Designing a minibinder against a peptidase C39-like protein

The target is a peptidase C39-like domain-containing protein from Pseudomonadaceae.

Target sequence: MQALPVSNAAAALDYLGQTVVMELRWAAESTSTWGIYHVLGLVVPMAGVYESGHFLVMDAVNGGDFPDEIFWDTIRTLLPLNPHD

Starting binder sequence: MKVEIVFVAKKEGKVVRLDIIFEVKELTDELREVLRELIEFAEKNGVFLIIQVKKEGVKLKEYEFPNATKEVVEVGEDELEKLLELVKEKLN

Structure prediction before any mutation:
Amino acid sequence: MQALPVSNAAAALDYLGQTVVMELRWAAESTSTWGIYHVLGLVVPMAGVYESGHFLVMDAVNGGDFPDEIFWDTIRTLLPLNPHD
Amino acid sequence: MKVEIVFVAKKEGKVVRLDIIFEVKELTDELREVLRELIEFAEKNGVFLIIQVKKEGVKLKEYEFPNATKEVVEVGEDELEKLLELVKEKLN
Repeated sequence: MQALPVSNAAAALDYLGQTVVMELRWAAESTSTWGIYHVLGLVVPMAGVYESGHFLVMDAVNGGDFPDEIFWDTIRTLLPLNPHD
Repeated sequence: MKVEIVFVAKKEGKVVRLDIIFEVKELTDELREVLRELIEFAEKNGVFLIIQVKKEGVKLKEYEFPNATKEVVEVGEDELEKLLELVKEKLN
């Protein structure tokens, strides 16, 4: 079993306000989607309701004026481009 | 930068929404520790928590809780160290 880069809200908090590279994978396939995102928010999982939380992000390359939701369990690689802000 | 924190909780059988809004120059380590305390409080007490930071040109994600009583509290940067105490007062 591979550890996810973000598995709880405390770990997610480190990325709030940062620009990151993410590898996303939704299916059990070898193909991933890579992108650059501004992390604009986080939504904390609620015990008994949601098993995983998510980030609120903006695609740094193709973004619009509304944030997208990326669930932490879809993130396979997460690398900050400018650590600590 | 503008930070918006939304808590949604049950109080005396009713759903309440508390929005905390403040402005800071950056997300310092001290501020991140305050946010960590809020996360721990929310997880321990079954409170729904959303944290957002405003980026220029990007609209904050809007959440609708139509049956919740909403309160908005704007706080100064010098009040952030007591933020957990404020949240506990409003949600308990």

All structures and binding changes described here are computational predictions, not measurements.

1. Mutating binder glycine 46 to methionine leaves computed binding about the same. This loop position now rests against target Met46, which glycine only grazes, but the added contact brings no evident benefit. The starting design remains the reference, the best design so far, on which each trial builds and against which it is judged.

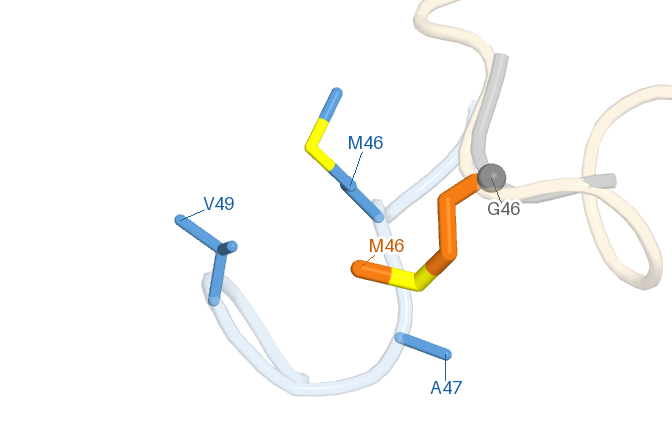
Glycine 46 to methionine, with the old side chain in gray, the new one in orange, and target Met46, Ala47 and Val49 in blue. Dashes in these pictures mark polar contacts in a single prediction; some don't hold up in repeat predictions, and the text doesn't count them.

2. With isoleucine 50 changed to phenylalanine, predicted affinity holds steady. Either hydrophobic side chain reaches from the binder's third strand to target Val43. Binder Tyr63 gains contact with target Tyr50 and a hydrogen bond to target His54, yet the reference stands.

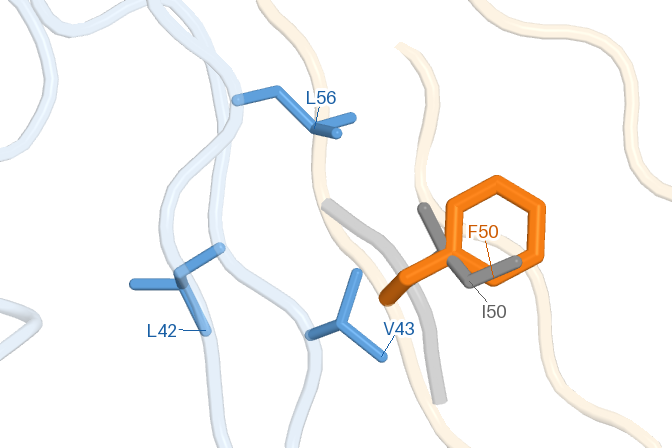
Isoleucine 50 to phenylalanine, beside target Leu42, Val43 and Leu56.

3. Changing leucine 80 to phenylalanine is expected to make little difference. Neither residue at this site in the second helix touches the target consistently, and the mutation is dropped.

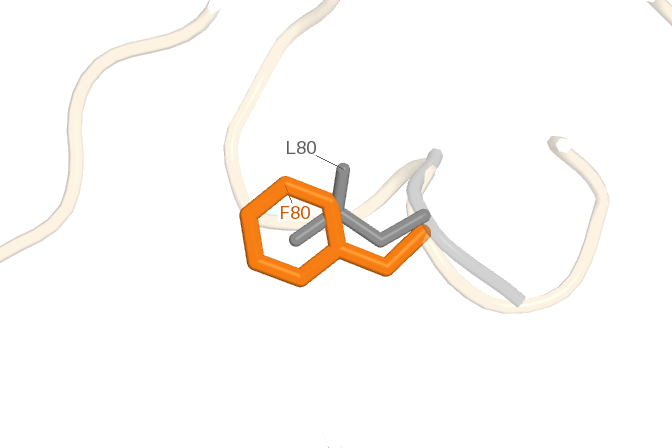
Leucine 80 to phenylalanine, with no target residue close enough to draw.

4. When lysine 59 mutates to glycine, the modelled interface improves. This loop residue keeps its backbone hydrogen bond to target Asp65 but leaves target Phe66. Binder Val58 gains target Pro67, and binder Tyr63 hydrogen-bonds to target His54, although binder Lys61 loses its salt bridge to target Glu69. Glycine's flexibility may let the loop settle more favorably. This design becomes the reference.

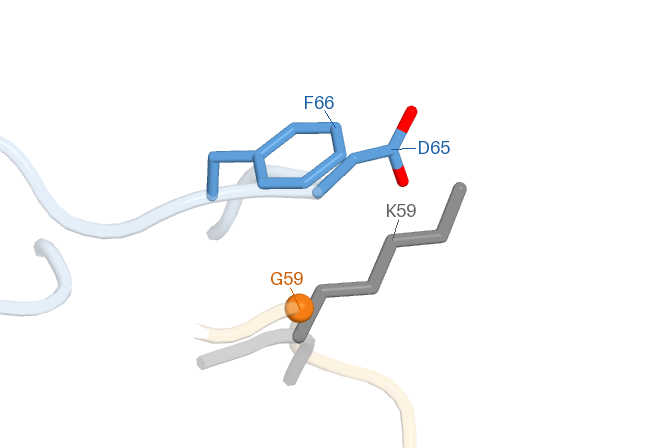
Lysine 59 to glycine, near target Asp65 and Phe66.

5. This trial pairs leucine 49 to valine with valine 58 to methionine, and predicted affinity falls. On the third strand, the shorter Val49 retains the backbone hydrogen bond to target Val44 but loses the side-chain contact. Binder Met58 trades target Phe66 and Pro67 for Leu40. Either loss of hydrophobic packing could be responsible, and neither mutation is kept.

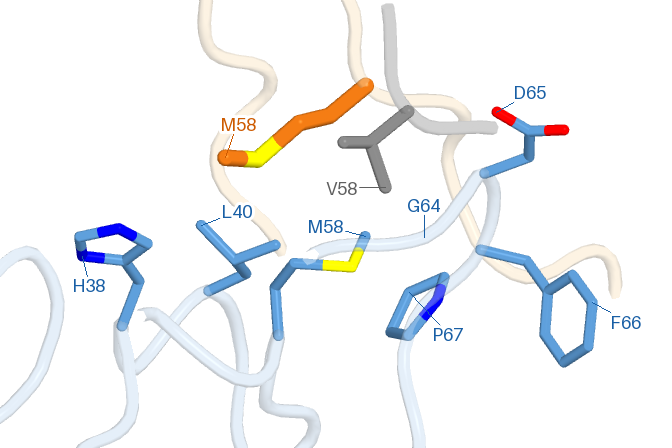
Valine 58 to methionine, among target Leu40, Met58, Phe66 and Pro67.

6. Together, valine 53 to leucine and leucine 80 to proline are predicted to stabilize the complex. Leu53, on the third strand, preserves contact with target Leu16 and the backbone hydrogen bond to target Leu40, and now also nestles against Leu40. Pro80 makes no lasting target contact. Leucine's longer reach is a plausible cause, though its effect is not isolated. Both mutations enter the reference.

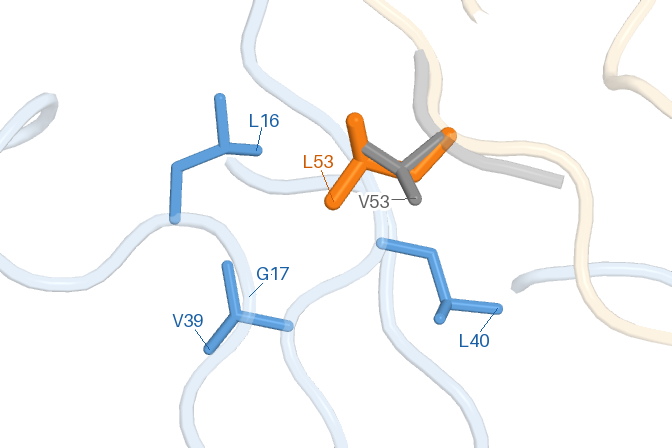
Valine 53 to leucine, beside target Leu16, Val39 and Leu40.

7. With isoleucine 39 to valine and phenylalanine 65 to tyrosine, computed binding goes down. In the first helix, Val39 still meets target Ala9 and Val44 but no longer Leu13. Loop residue 65, now more polar, loses target Val49. Both changes remove nonpolar contact, which may explain the result, and both are discarded.

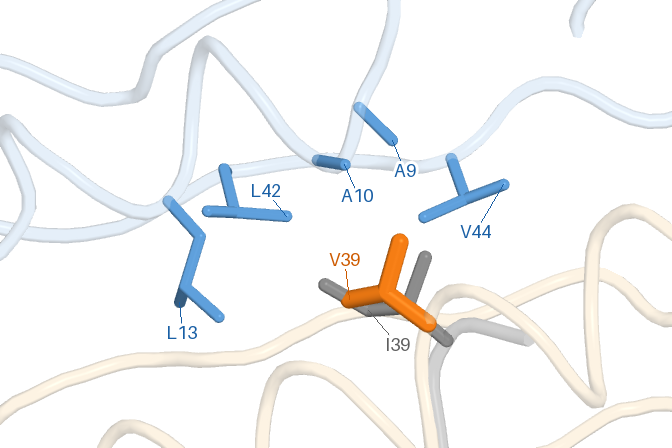
Isoleucine 39 to valine, facing target Ala9, Leu13 and Val44.

8. Combining isoleucine 39 to valine with valine 58 to methionine is expected to hurt. Binder position 39 again loses target Leu13, and position 58 again exchanges target Phe66 and Pro67 for Leu40. These recurring losses cast suspicion on both mutations without separating their effects. The reference stays.

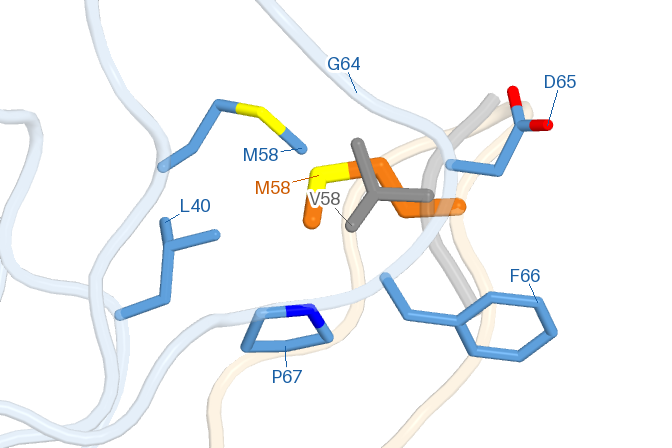
Valine 58 to methionine, near target Leu40, Met58, Phe66 and Pro67.

9. After phenylalanine 48 to methionine and lysine 55 to arginine, predicted affinity rises. On the third strand, Met48 keeps target Val43, Met46 and Tyr50 while giving up Val44 and Val49. Loop residue Arg55 stays against target Leu40 and adds packing and a hydrogen bond with target His38. Binder Lys10 also reaches target Met46. Methionine's flexibility or arginine's reach could contribute, and both are carried forward.

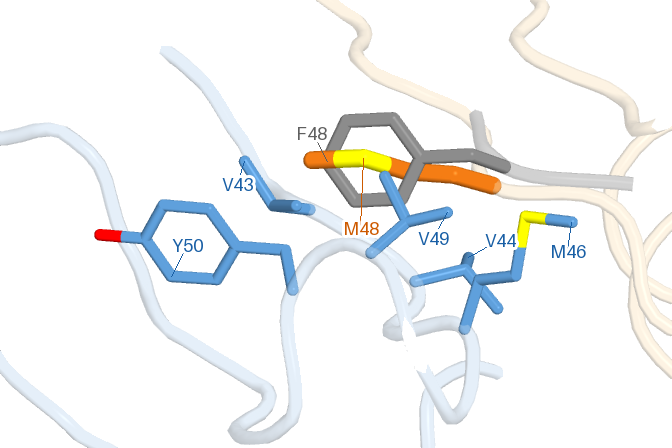
Phenylalanine 48 to methionine, among target Val43, Met46 and Tyr50.

10. When valine 58 and phenylalanine 65 both mutate to alanine, the modelled interface deteriorates sharply. Ala58 loses target Phe66 and Pro67 and only brushes target Met58, while Ala65 loses target Val49. Methyl groups are probably too small to cover these hydrophobic patches. The pair is rejected.

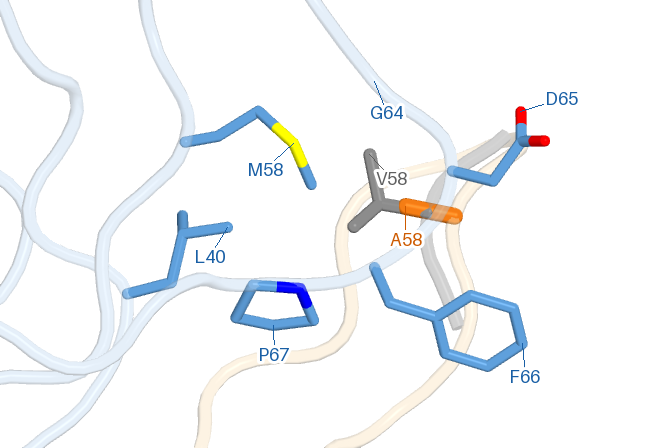
Valine 58 to alanine, beside target Met58, Phe66 and Pro67.

11. Mutating arginine 55 to serine leaves predicted affinity essentially unchanged, so the reference keeps arginine. Serine still touches target Leu40 but has no interaction with target His38. That interaction therefore seems dispensable, which hints that binder Met48 matters more in trial 9.

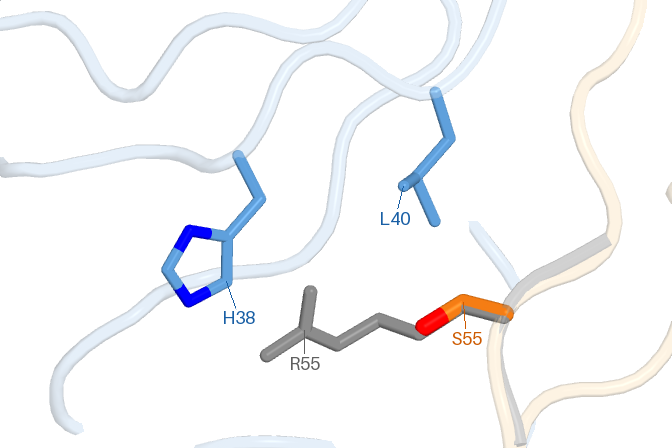
Arginine 55 to serine, next to target His38 and Leu40.

12. Isoleucine 39 to leucine with glutamine 52 to valine is predicted to destabilize the complex greatly. Leu39 keeps isoleucine's partners and adds target Ala10, though its different branching may fit less well. On the third strand, Val52 only skims target Leu56, against which glutamine lies. The binder's loop also loses target His38 and Phe66, suggesting a wider disturbance. Neither mutation is retained.

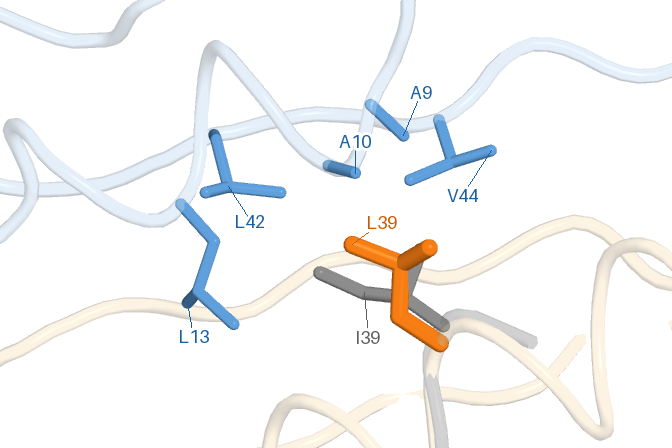
Isoleucine 39 to leucine, facing target Ala9, Ala10, Leu13 and Val44.

13. This trial changes lysine 10 to tryptophan and phenylalanine 65 to tyrosine, and computed binding goes down. Trp10, on the first strand, still meets target Met46, and this time Tyr65 holds target Val49. The contacts do not explain the decline, and the reference is unchanged.

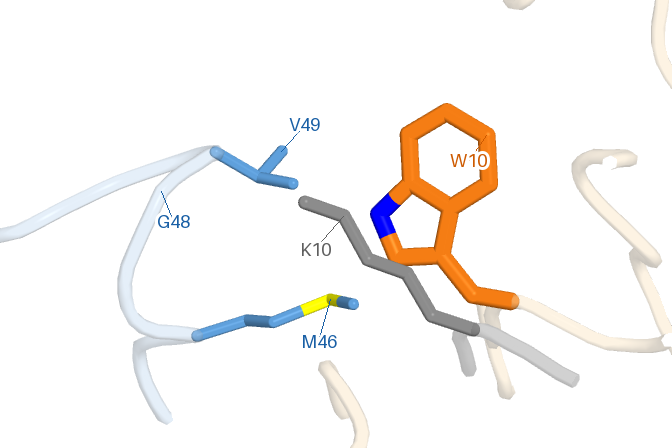
Lysine 10 to tryptophan, near target Met46, Gly48 and Val49.

14. With arginine 36 to lysine and tyrosine 63 to phenylalanine, the modelled interface deteriorates. In the first helix, Lys36 loses the salt bridge to target Asp14 and most contact with target Leu13. Lacking a hydroxyl, loop residue Phe63 forfeits the hydrogen bonds to target His54 and Glu69. Conserving charge and aromatic shape apparently falls short when specific polar bonds disappear, and both mutations are dropped.

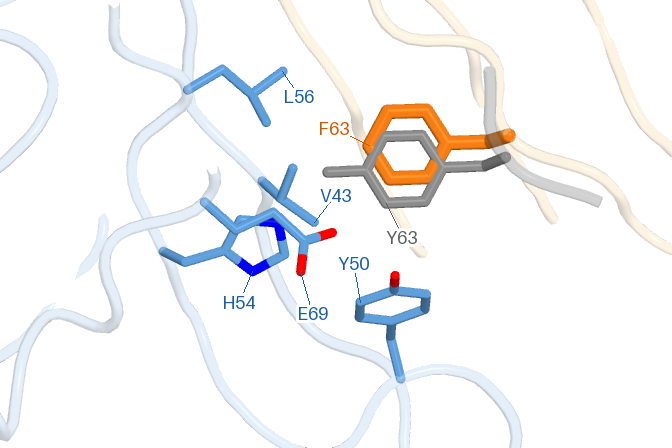
Tyrosine 63 to phenylalanine, among target Tyr50, His54, Leu56 and Glu69.

15. Alanine 9 to leucine plus lysine 10 to asparagine is expected to hurt. In the reference, Ala9 grazes target Met46 and Lys10 lies against it, whereas neither replacement engages the target steadily. Binder Met48 also loses target Val43, so changing the first strand may shift the pose. The reference stands.

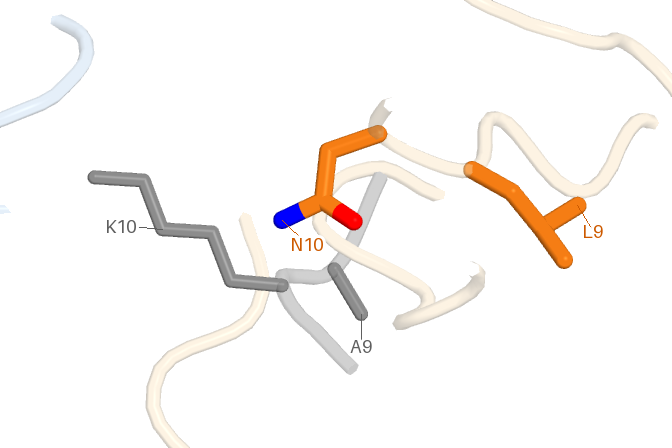
Alanine 9 to leucine and lysine 10 to asparagine, with the old binder overlaid on the new pose and no target residue close enough to draw.

16. On changing leucine 49 to aspartate and tyrosine 63 to isoleucine, predicted affinity falls steeply. Asp49 keeps its backbone bond and contact with target Val44, but a charge beside that nonpolar residue is probably costly. Ile63 retains only target Tyr50, losing Val43, Leu56 and the hydrogen bonds to His54 and Glu69. Neither is kept.

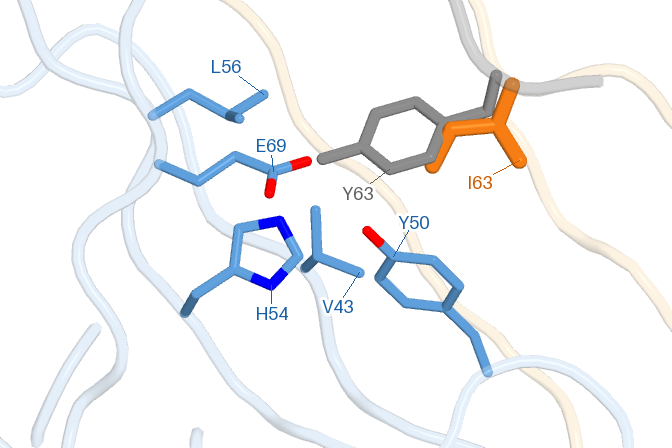
Tyrosine 63 to isoleucine, among target Val43, Tyr50, His54, Leu56 and Glu69.

17. Mutating valine 58 to isoleucine leaves computed binding level, and the reference keeps valine. Ile58 holds target Met58, Phe66 and Pro67 and adds Leu40, while binder Arg55 loses target His38. Branching near the backbone, which isoleucine shares with valine, may preserve a fit that methionine and alanine lose.

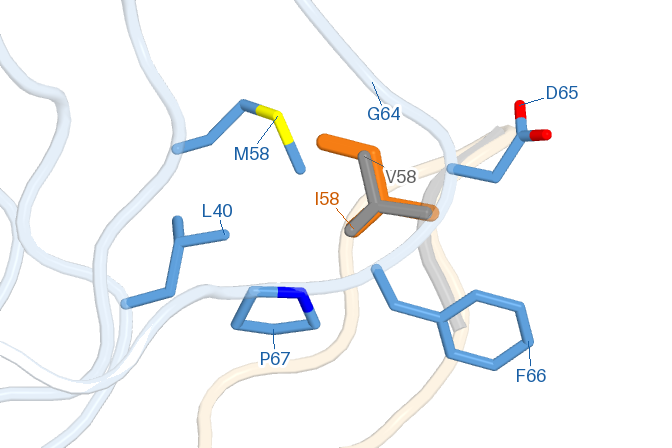
Valine 58 to isoleucine, beside target Leu40, Met58, Phe66 and Pro67.

The best design overall comes from trial 9, with predicted affinity far above that of the start. It carries phenylalanine 48 to methionine, valine 53 to leucine, lysine 55 to arginine, lysine 59 to glycine and leucine 80 to proline.

Final binder sequence: MKVEIVFVAKKEGKVVRLDIIFEVKELTDELREVLRELIEFAEKNGVMLIIQLKREGVGLKEYEFPNATKEVVEVGEDEPEKLLELVKEKLN

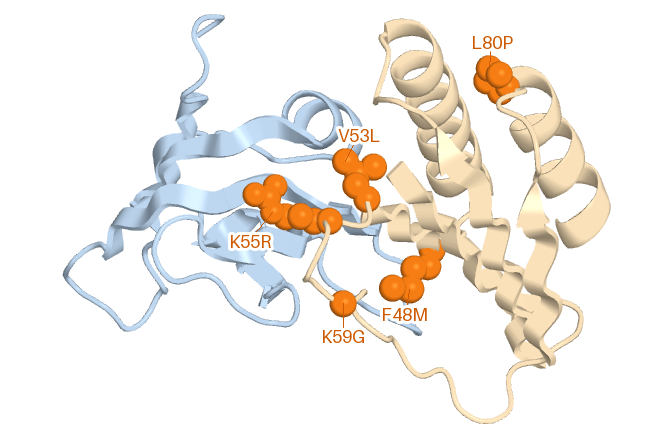
The final complex, with the target in pale blue, the binder in pale orange and side chains that differ from the start as orange spheres.

Against this target, the predictions favor a binder strand whose residues 49, 51 and 53 form backbone hydrogen bonds with target Val44, Leu42 and Leu40. Its side chains are mostly hydrophobic: methionine at 48, leucine at 49 and 53, isoleucine at 51, and isoleucine or phenylalanine at 50, with Gln52 reaching target Leu56. Alongside it, a binder helix sets Ile39 against target Ala9, Leu13 and Val44, and Arg36 opposite target Asp14.

In the binder's loops, the predictions favor valine or isoleucine at 58, glycine at 59, phenylalanine at 65, and tyrosine at 63 for both its ring and its hydroxyl. Positions 46, 55 and 80 appear tolerant. The changes to avoid are inferred from paired mutations, so individual blame is uncertain: shortening residues 39, 49, 52, 58 or 65, placing leucine at 39 or methionine at 58, adding charge at 49 or a hydroxyl at 65, removing the polar bonds at 36 and 63, and replacing Ala9 or Lys10 near target Met46.